# Reading the interface of a minibinder against a *Pyrobaculum* protein

## The starting design

The starting design is a 73-residue minibinder with four helices. Its target is a possible regulatory protein of *Pyrobaculum aerophilum* family 453. All structures and binding outcomes here are computed predictions, not measurements.

Target sequence: MYAVHMARAKTAKAYSDPKRVQLLKIIEDKGLVTHGQLAKLTGLSWGRLQWHLYVLEREGLIKRVVKDGLVYYAPAHLTIELFSAQE

Starting binder sequence: MKKITKEQFKDFFKSLGDEVTDDEVSDDDVPIMNLWLSNELPEYKKAESEYKGEKENAEKFEQALEEISKLMQ

Predicted structure:
């Protein structure tokens, strides 16, 4: 029973850092956020934030979307309509 | 390519203004951080025009990436 929870915590590197857990919750709550918005909300430096976002993306929890010269982050399960057709 | 060590990653984050403890950079992270850094350097240069308005953060990050890339060579 609890081995499943241990395995999730053990294999889910995303949960190994409280700031990364906070970051994931913000992204899930807002649905689509920029790097700058995340930096303001978390107080993390740009590079530290990039590292955490890389981990979350590798774990399949978020995805990166580039639109209008900005990098956005969204939950991986959320369907995002591409806005590149607006050109 | 030379791999970046745990202590070198701590120095990297400290140069960005972060406080870094031993808990925040684990031995398990180091191989993934090396992969991250290798991916980030080329992608950052390509996407530079896409990072609007964060001049001070972009300059610090670019300088830190430049310094750590010398260690990888």
């Amino acid at each position: 029973m609890y081995a499943v929870h241990m395995a999730r915590a053990k294999t889910a590197k995303a949960y190994s850092d409280p700031k990364r857990v906070q970051l994931l919750k913000i992204i899930e709550d807002k649905g689509l956020v920029t790097h700058g918005q995340l930096a303001k909300l978390t107080g993390l430096s740009w590079g530290r934030l990039q590292w955490h976002l890389y981990v979350l993306e590798r774990e399949g929890l978020i995805k990166r979307v580039v639109k209008d010269g900005l990098v956005y982050y969204a939950p991986a399960h959320l369907t995002i309509e591409l806005f590149s057709a607006q050109e | 390519m030379k791999k970046i060590t745990k202590e070198q990653f701590k120095d990297f984050f400290k140069s960005l203004g972060d406080e870094v403890t031993d808990d925040e950079v684990s031995d398990d992270d180091v191989p993934i951080m090396n992969l991250w850094l290798s991916n980030e350097l080329p992608e950052y240069k390509k996407a530079e025009s896409e990072y609007k308005g964060e001049k001070e953060n972009a300059e610090k990050f670019e300088q830190a990436l430049e310094e750590i890339s010398k260690l990888m060579q």

The binder sits mainly against the target helix bearing Trp46, Gly47, Arg48, Gln50, Trp51 and Tyr54. Binder Phe13, Ile32, Met33 and Trp36 gather around target Trp51, while binder Asn57 and Phe61 lie against target Trp46. Around this largely nonpolar centre, binder Glu24, Asp29 and Glu43 form salt bridges with target Arg48, Lys13 and Arg64, respectively.

Every mutation is in the binder. Each variant is built from, and compared with, the working design, meaning the best design so far.

## Leu35→Glu/Trp36→Leu

The helix 2 variant Leu35→Glu/Trp36→Leu ranks better and becomes the working design. Leu35 only grazes target Tyr54 and Arg58, whereas Glu35 forms a salt bridge with target Lys13. Trp36 lies against target Gln50, Trp51 and Tyr54; the smaller leucine keeps Tyr54 and adds Arg58, with which it also makes a backbone hydrogen bond. The binder shifts on the target. Charge pairing and reduced bulk may both help, but their effects cannot be separated.

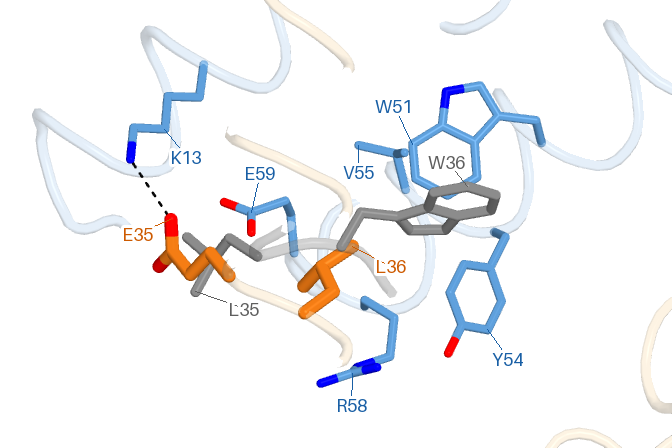
Leu35→Glu/Trp36→Leu near target Lys13, Tyr54 and Arg58, with the old binder laid onto the new pose, old side chains gray, new ones orange and target residues blue. The close-ups each come from a single predicted structure, whose polar contacts are dashed; the text goes by what most predictions agree on, which may be fewer bonds.

## Glu35→Lys/Lys46→Ile

Glu35→Lys/Lys46→Ile leaves the ranking about level and is not kept. Position 35 trades its salt bridge with target Lys13 for contact with target Thr11. In helix 3, Lys46 has no stable partner, and isoleucine only brushes target Arg64. The salt bridge appears dispensable, unless the two mutations offset each other.

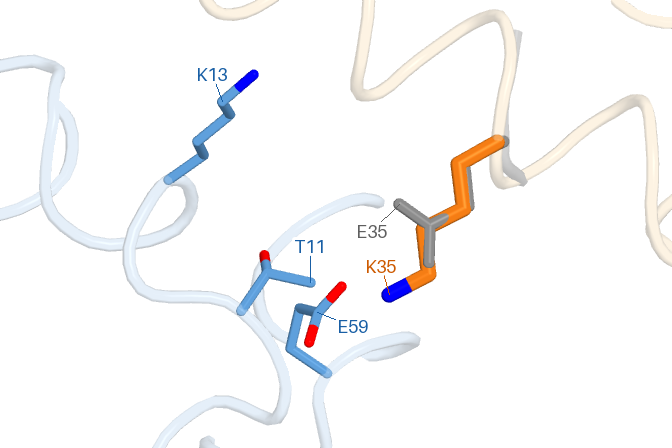
Glu35→Lys beside target Thr11, Lys13 and Glu59.

## Tyr44→Gln

With Tyr44→Gln in helix 3, predicted binding is essentially unchanged, and tyrosine stays. Tyr44 hydrogen-bonds to target Gln50 and rests against target Tyr54 and Arg64, while glutamine scarcely reaches Arg64. The lost contacts do not explain the level result.

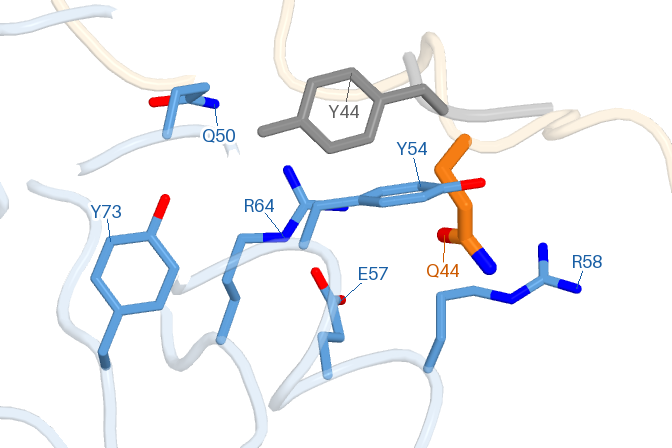
Tyr44→Gln with target Gln50, Tyr54 and Arg64.

## Glu54→Asp

The loop mutation Glu54→Asp ranks far better and is carried forward. Glutamate has only a glancing contact with target His35, and aspartate an equally light one with target Trp46.

The larger changes lie elsewhere, as the binder repositions. Its Ser26 gains a hydrogen bond to target Ser16, its Asp28 meets target Lys13 and its Ile32 reaches target Arg58, while its Phe13 and Leu16 leave target Gly47. Shortening the side chain by one methylene preserves the charge and may favor this new seating, though the local contacts do not show how.

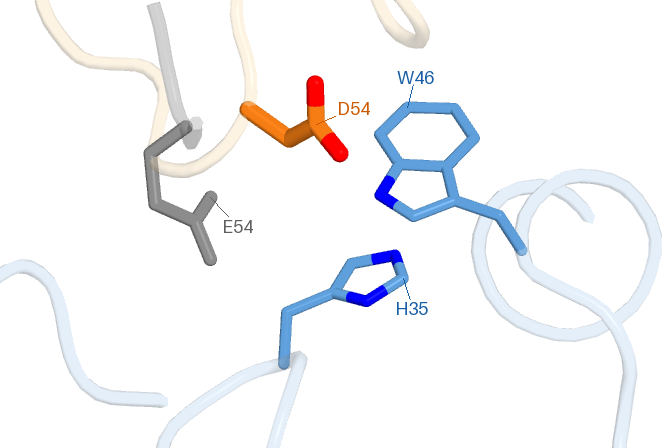
Glu54→Asp near target His35 and Trp46.

## Tyr44→Glu

Tyr44→Glu is predicted to impair binding greatly and is dropped. The hydrogen bond to target Gln50 and the packing against target Tyr54 disappear, and glutamate finds no lasting partner. The binder moves, and its Ser26 and Asp28 lose target Ser16. Since glutamine is tolerated here, albeit in an earlier working design, the negative charge is a likelier cause than the missing ring.

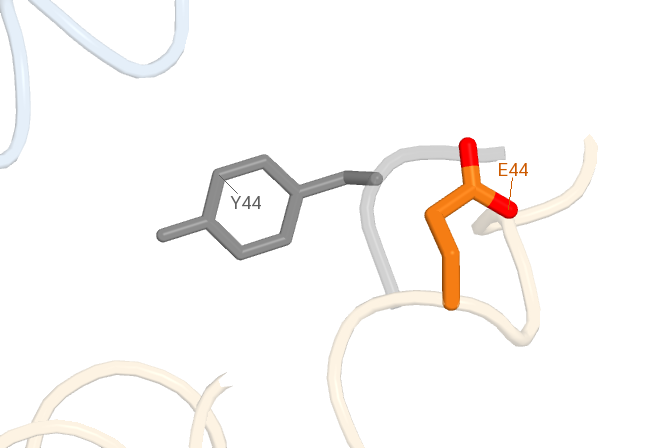
Tyr44→Glu, with the old binder laid onto the new pose and no target residue close enough to draw.

## Glu40→Gly

Glu40→Gly, in helix 3, ranks about the same and is not adopted. In the working design, Glu40 hydrogen-bonds to target Tyr54 and forms a salt bridge with target Arg58; glycine does neither. These interactions may bring little net benefit, as often happens when polar groups must give up water to pair.

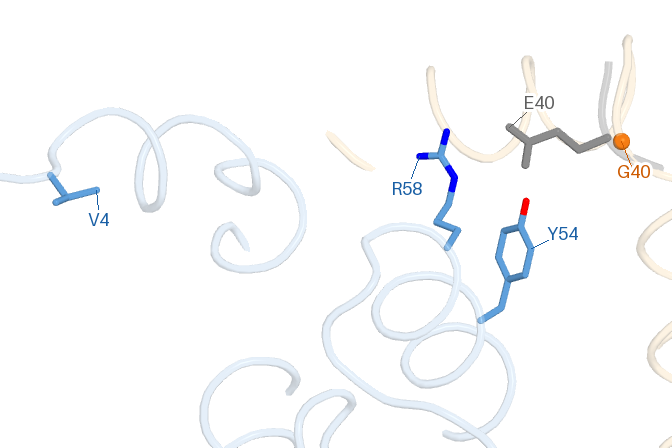
Glu40→Gly with target Val4, Tyr54 and Arg58.

## Leu36→Tyr

The ranking falls steeply with Leu36→Tyr, so leucine remains in helix 2. Leucine rests on target Tyr54, and tyrosine touches target Trp51 as well. However, the binder shifts: its Val20 and Glu24 lose their contacts with target Arg48, and its Ser26 loses the hydrogen bond to target Ser16. A large ring here may disturb the seating, consistent with the earlier gain when Trp36 is replaced as part of a pair.

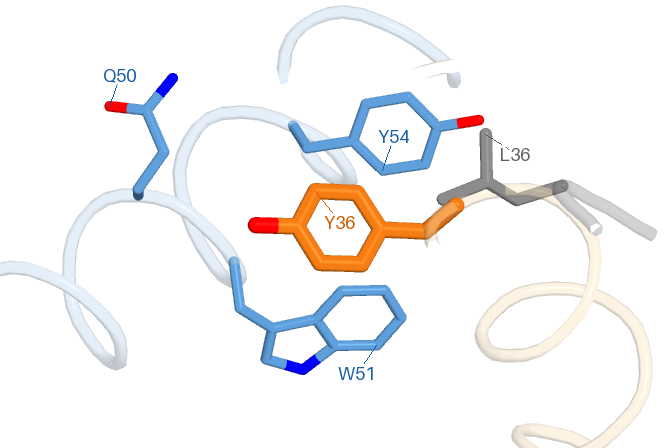
Leu36→Tyr beside target Gln50, Trp51 and Tyr54.

## Glu24→Trp/Ile32→Arg

Glu24→Trp/Ile32→Arg ranks far worse and is discarded. The variant cannot be placed reliably, so only the old contacts offer clues. Loop residue Glu24 makes a backbone hydrogen bond with target Arg48, and Ile32 in helix 2 nestles among target Lys13, Trp51, Val55 and Arg58. Arginine plausibly fits poorly in that nonpolar patch flanked by positive charges, but either mutation could be responsible.

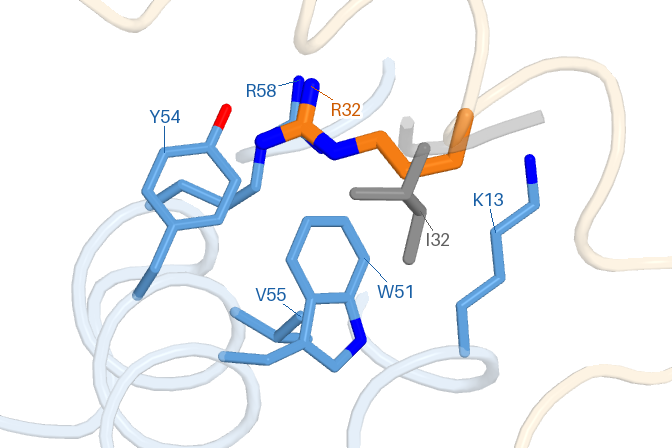
Ile32→Arg overlaid on the earlier pose, among target Lys13, Trp51, Val55 and Arg58.

## Glu40→Asp

Glu40→Asp is predicted to impair binding and is not kept. The shorter acid loses the links to target Tyr54 and Arg58. The binder also shifts, breaking the hydrogen bond from its Ser26 to target Ser16. Glycine loses the same local links without penalty, so the cost may come from holding a charge close to the backbone or from the altered seating.

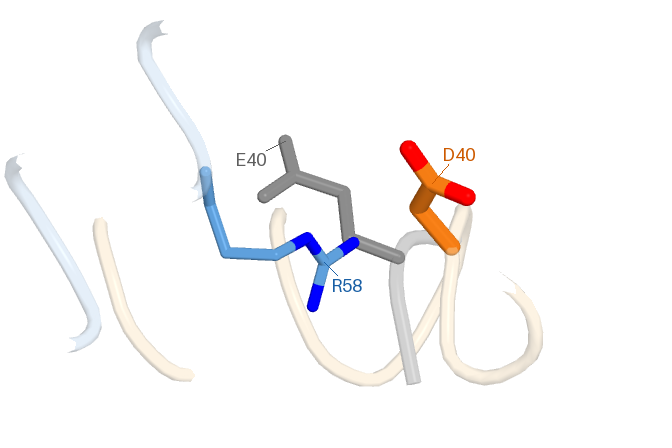
Glu40→Asp near target Arg58, with the old binder laid onto the new pose.

## Asp29→Met/Asn57→Ile

A much worse ranking follows Asp29→Met/Asn57→Ile, and the working design stands. Asp29 in helix 2, although near the like-charged target Asp17, forms a salt bridge with target Arg20 and both hydrogen-bonds to and leans on target Trp51. Methionine retains only the packing. In helix 4, Ile57 keeps asparagine's contact with target Trp46 and adds target His35. Losing the polar links of Asp29 is a plausible cause, but it is not tested alone.

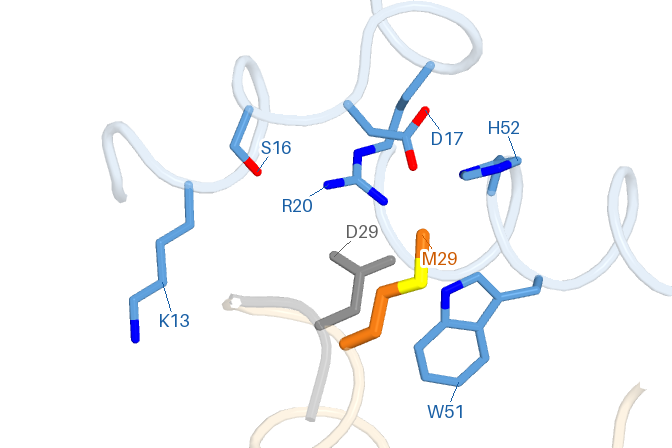
Asp29→Met with target Asp17, Arg20 and Trp51.

## Asp28→Glu/Glu35→Val

Asp28→Glu/Glu35→Val, both in helix 2, is predicted to impair binding severely and is set aside. In the working design, Asp28 lies against target Lys13 and Ser16, while Glu35 now only skims target Arg58. No dependable arrangement emerges for the variant. The longer acid may fit badly, or the β-branched valine may weaken the helix.

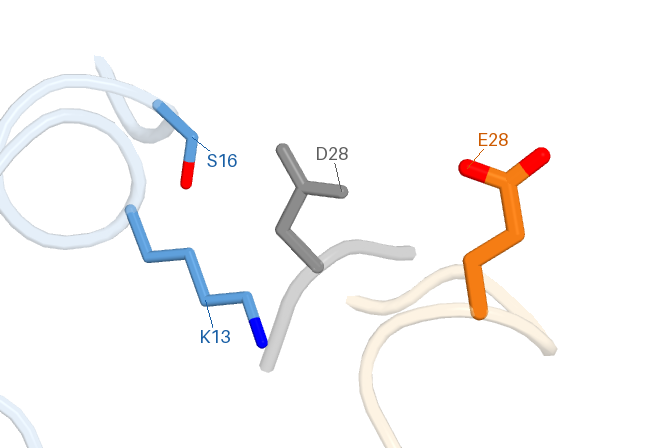
Asp28→Glu overlaid on the earlier pose, beside target Lys13 and Ser16.

## Asp29→Val/Met33→Val

The pair Asp29→Val/Met33→Val ranks far worse and is rejected. Both original residues touch target Trp51 from helix 2, and the variant's position on the target is uncertain. Valine offers neither aspartate's polar bonds nor methionine's flexible reach, and it is a weak helix former. Any of these could contribute.

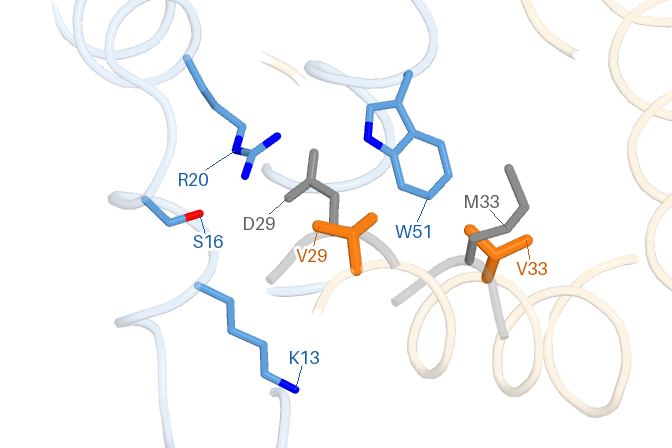
Asp29→Val/Met33→Val overlaid on the earlier pose, with target Lys13, Ser16, Arg20 and Trp51.

## Phe61→Tyr

Predicted binding is sharply impaired by Phe61→Tyr, so helix 4 keeps phenylalanine. Its ring fits against target Trp46, Gly47, Gln50 and Trp51, whereas the variant has no trustworthy placement. Tyrosine adds only a hydroxyl, which suggests that the site lacks either room or a hydrogen-bond partner for it.

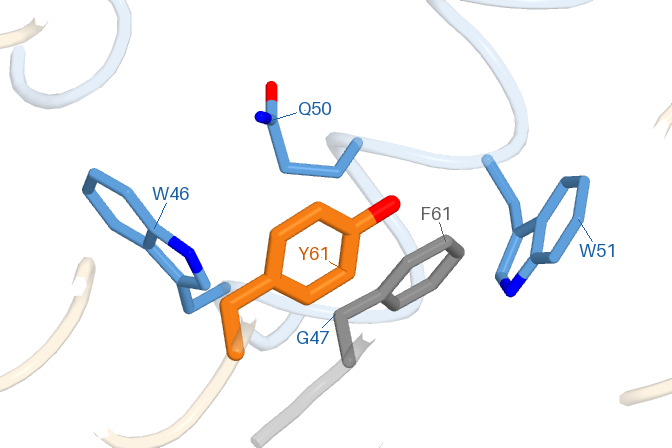
Phe61→Tyr among target Trp46, Gly47, Gln50 and Trp51.

## Asp28→Asn

Asp28→Asn ranks worse and is not carried forward. Aspartate sits against target Lys13 and Ser16, but asparagine keeps only a faint contact with Ser16, and the binder moves. As the side chains are similar in size, the negative charge near the target lysine probably matters.

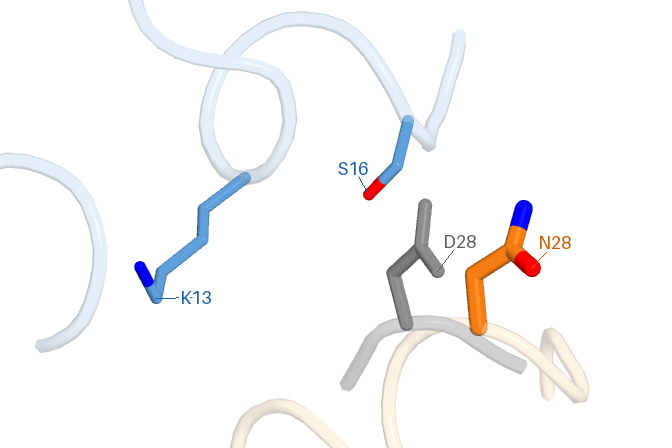
Asp28→Asn beside target Lys13 and Ser16.

## Glu40→Leu

With Glu40→Leu the design ranks far worse, and the mutation is dropped. Leucine cannot reproduce glutamate's polar links to target Tyr54 and Arg58, and no reliable complex is predicted. Because glycine is tolerated, nonpolar bulk seems a likelier problem than the missing bonds.

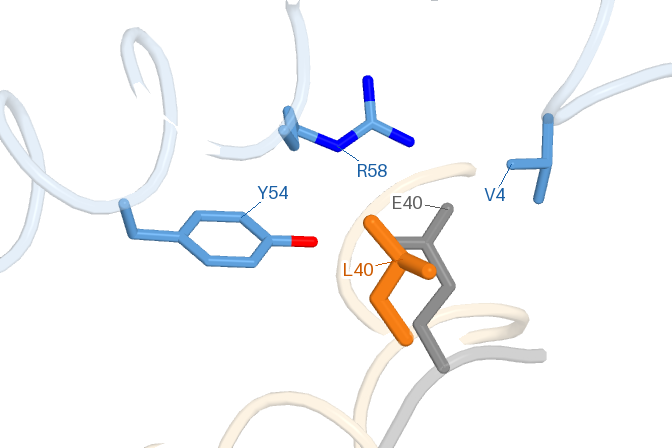
Glu40→Leu overlaid on the earlier pose, near target Val4, Tyr54 and Arg58.

## Glu24→Lys

The loop mutation Glu24→Lys is predicted to impair binding heavily and is not kept. Glu24 has a backbone hydrogen bond with target Arg48, while the variant cannot be positioned with confidence. Lysine could in principle keep a backbone bond, so repulsion from that arginine or a changed loop shape may be at fault.

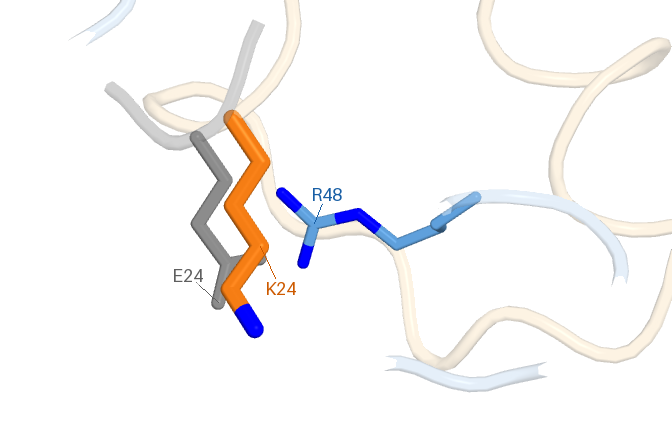
Glu24→Lys overlaid on the earlier pose, beside target Arg48.

## Glu40→Gln

Glu40→Gln is predicted to improve binding and joins the working design. Glutamine gives up the hydrogen bond to target Tyr54 and the salt bridge with target Arg58, leaving only a light touch on the tyrosine. These contacts do not explain the gain. A neutral, polar, helix-friendly residue may suit this position, an inference compatible with the glycine, aspartate and leucine results.

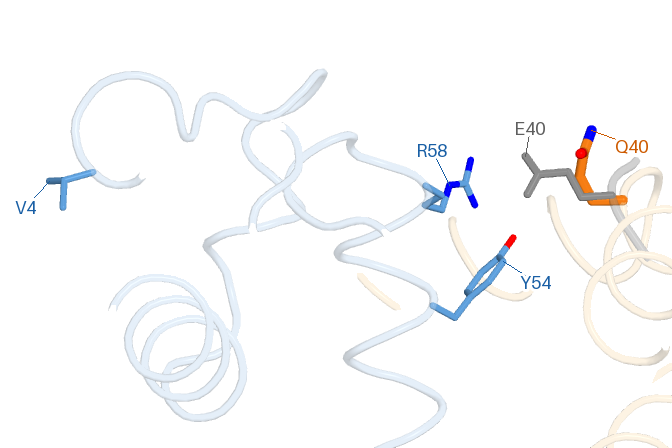
Glu40→Gln with target Val4, Tyr54 and Arg58.

## Asp18→Tyr

Asp18→Tyr ranks far worse, so aspartate stays. From the loop after helix 1, Asp18 hydrogen-bonds to target Ser45 and lies against target Arg48; with tyrosine, the binding arrangement is unresolved. A small acid generally suits the start of a helix, especially near arginine, and a bulky neutral ring probably cannot fill that role on this target.

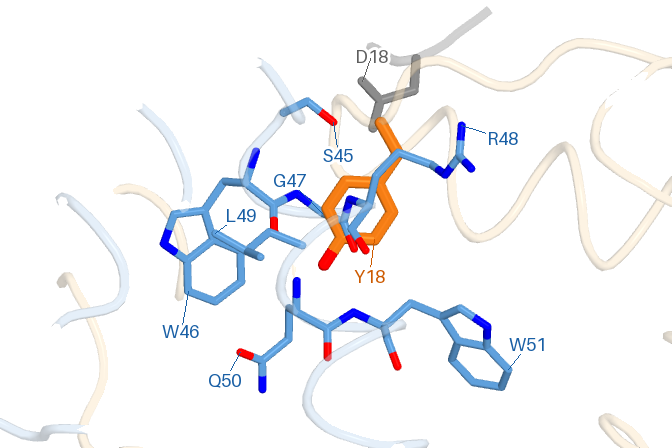
Asp18→Tyr overlaid on the earlier pose, near target Ser45, Trp46, Gly47 and Arg48.

## The best design

The best design carries Leu35→Glu/Trp36→Leu/Glu40→Gln/Glu54→Asp. It ranks far better than the start, and its interface is predicted with confidence.

Final binder sequence: MKKITKEQFKDFFKSLGDEVTDDEVSDDDVPIMNELLSNQLPEYKKAESEYKGDKENAEKFEQALEEISKLMQ

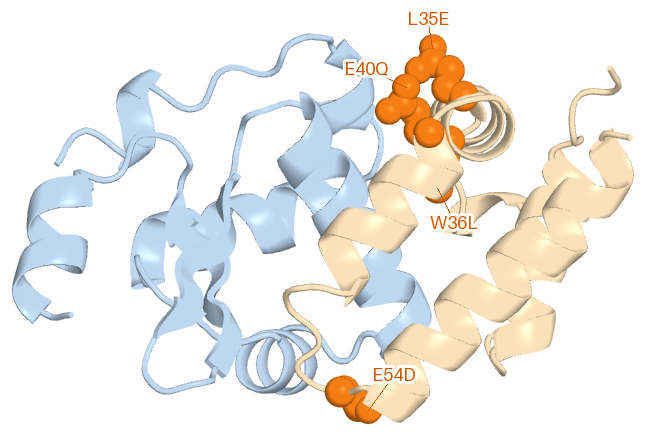
The final complex, with the target pale blue, the binder pale orange and side chains that differ from the start as orange spheres.

## What this target wants from a binder

The predictions favor a closely fitted nonpolar centre. Binder Phe9, Phe13, Ile32, Met33 and Phe61 surround target Trp51, and binder Leu36 covers target Tyr54. Larger is not better here, since tyrosine at either 36 or 61 is strongly disfavored.

Around that centre, they favor acids facing the target's basic residues: binder Asp18 and Glu24 by target Arg48, binder Asp28 by target Lys13, and binder Asp29 by target Arg20. Binder Glu35 ends up paired with target Arg58, though its charge seems less critical. The evidence for positions 29, 32, 33 and 35 comes only from paired mutations.

Elsewhere on the binder, the predictions prefer the short Asp54 beside target Trp46 and the neutral Gln40 near target Tyr54, although direct contacts account for neither gain. Position 44 accepts a neutral residue, tyrosine or glutamine. The substitutions to avoid, by these predictions, also include tyrosine at 18, lysine at 24, asparagine at 28, aspartate or leucine at 40, and glutamate at 44.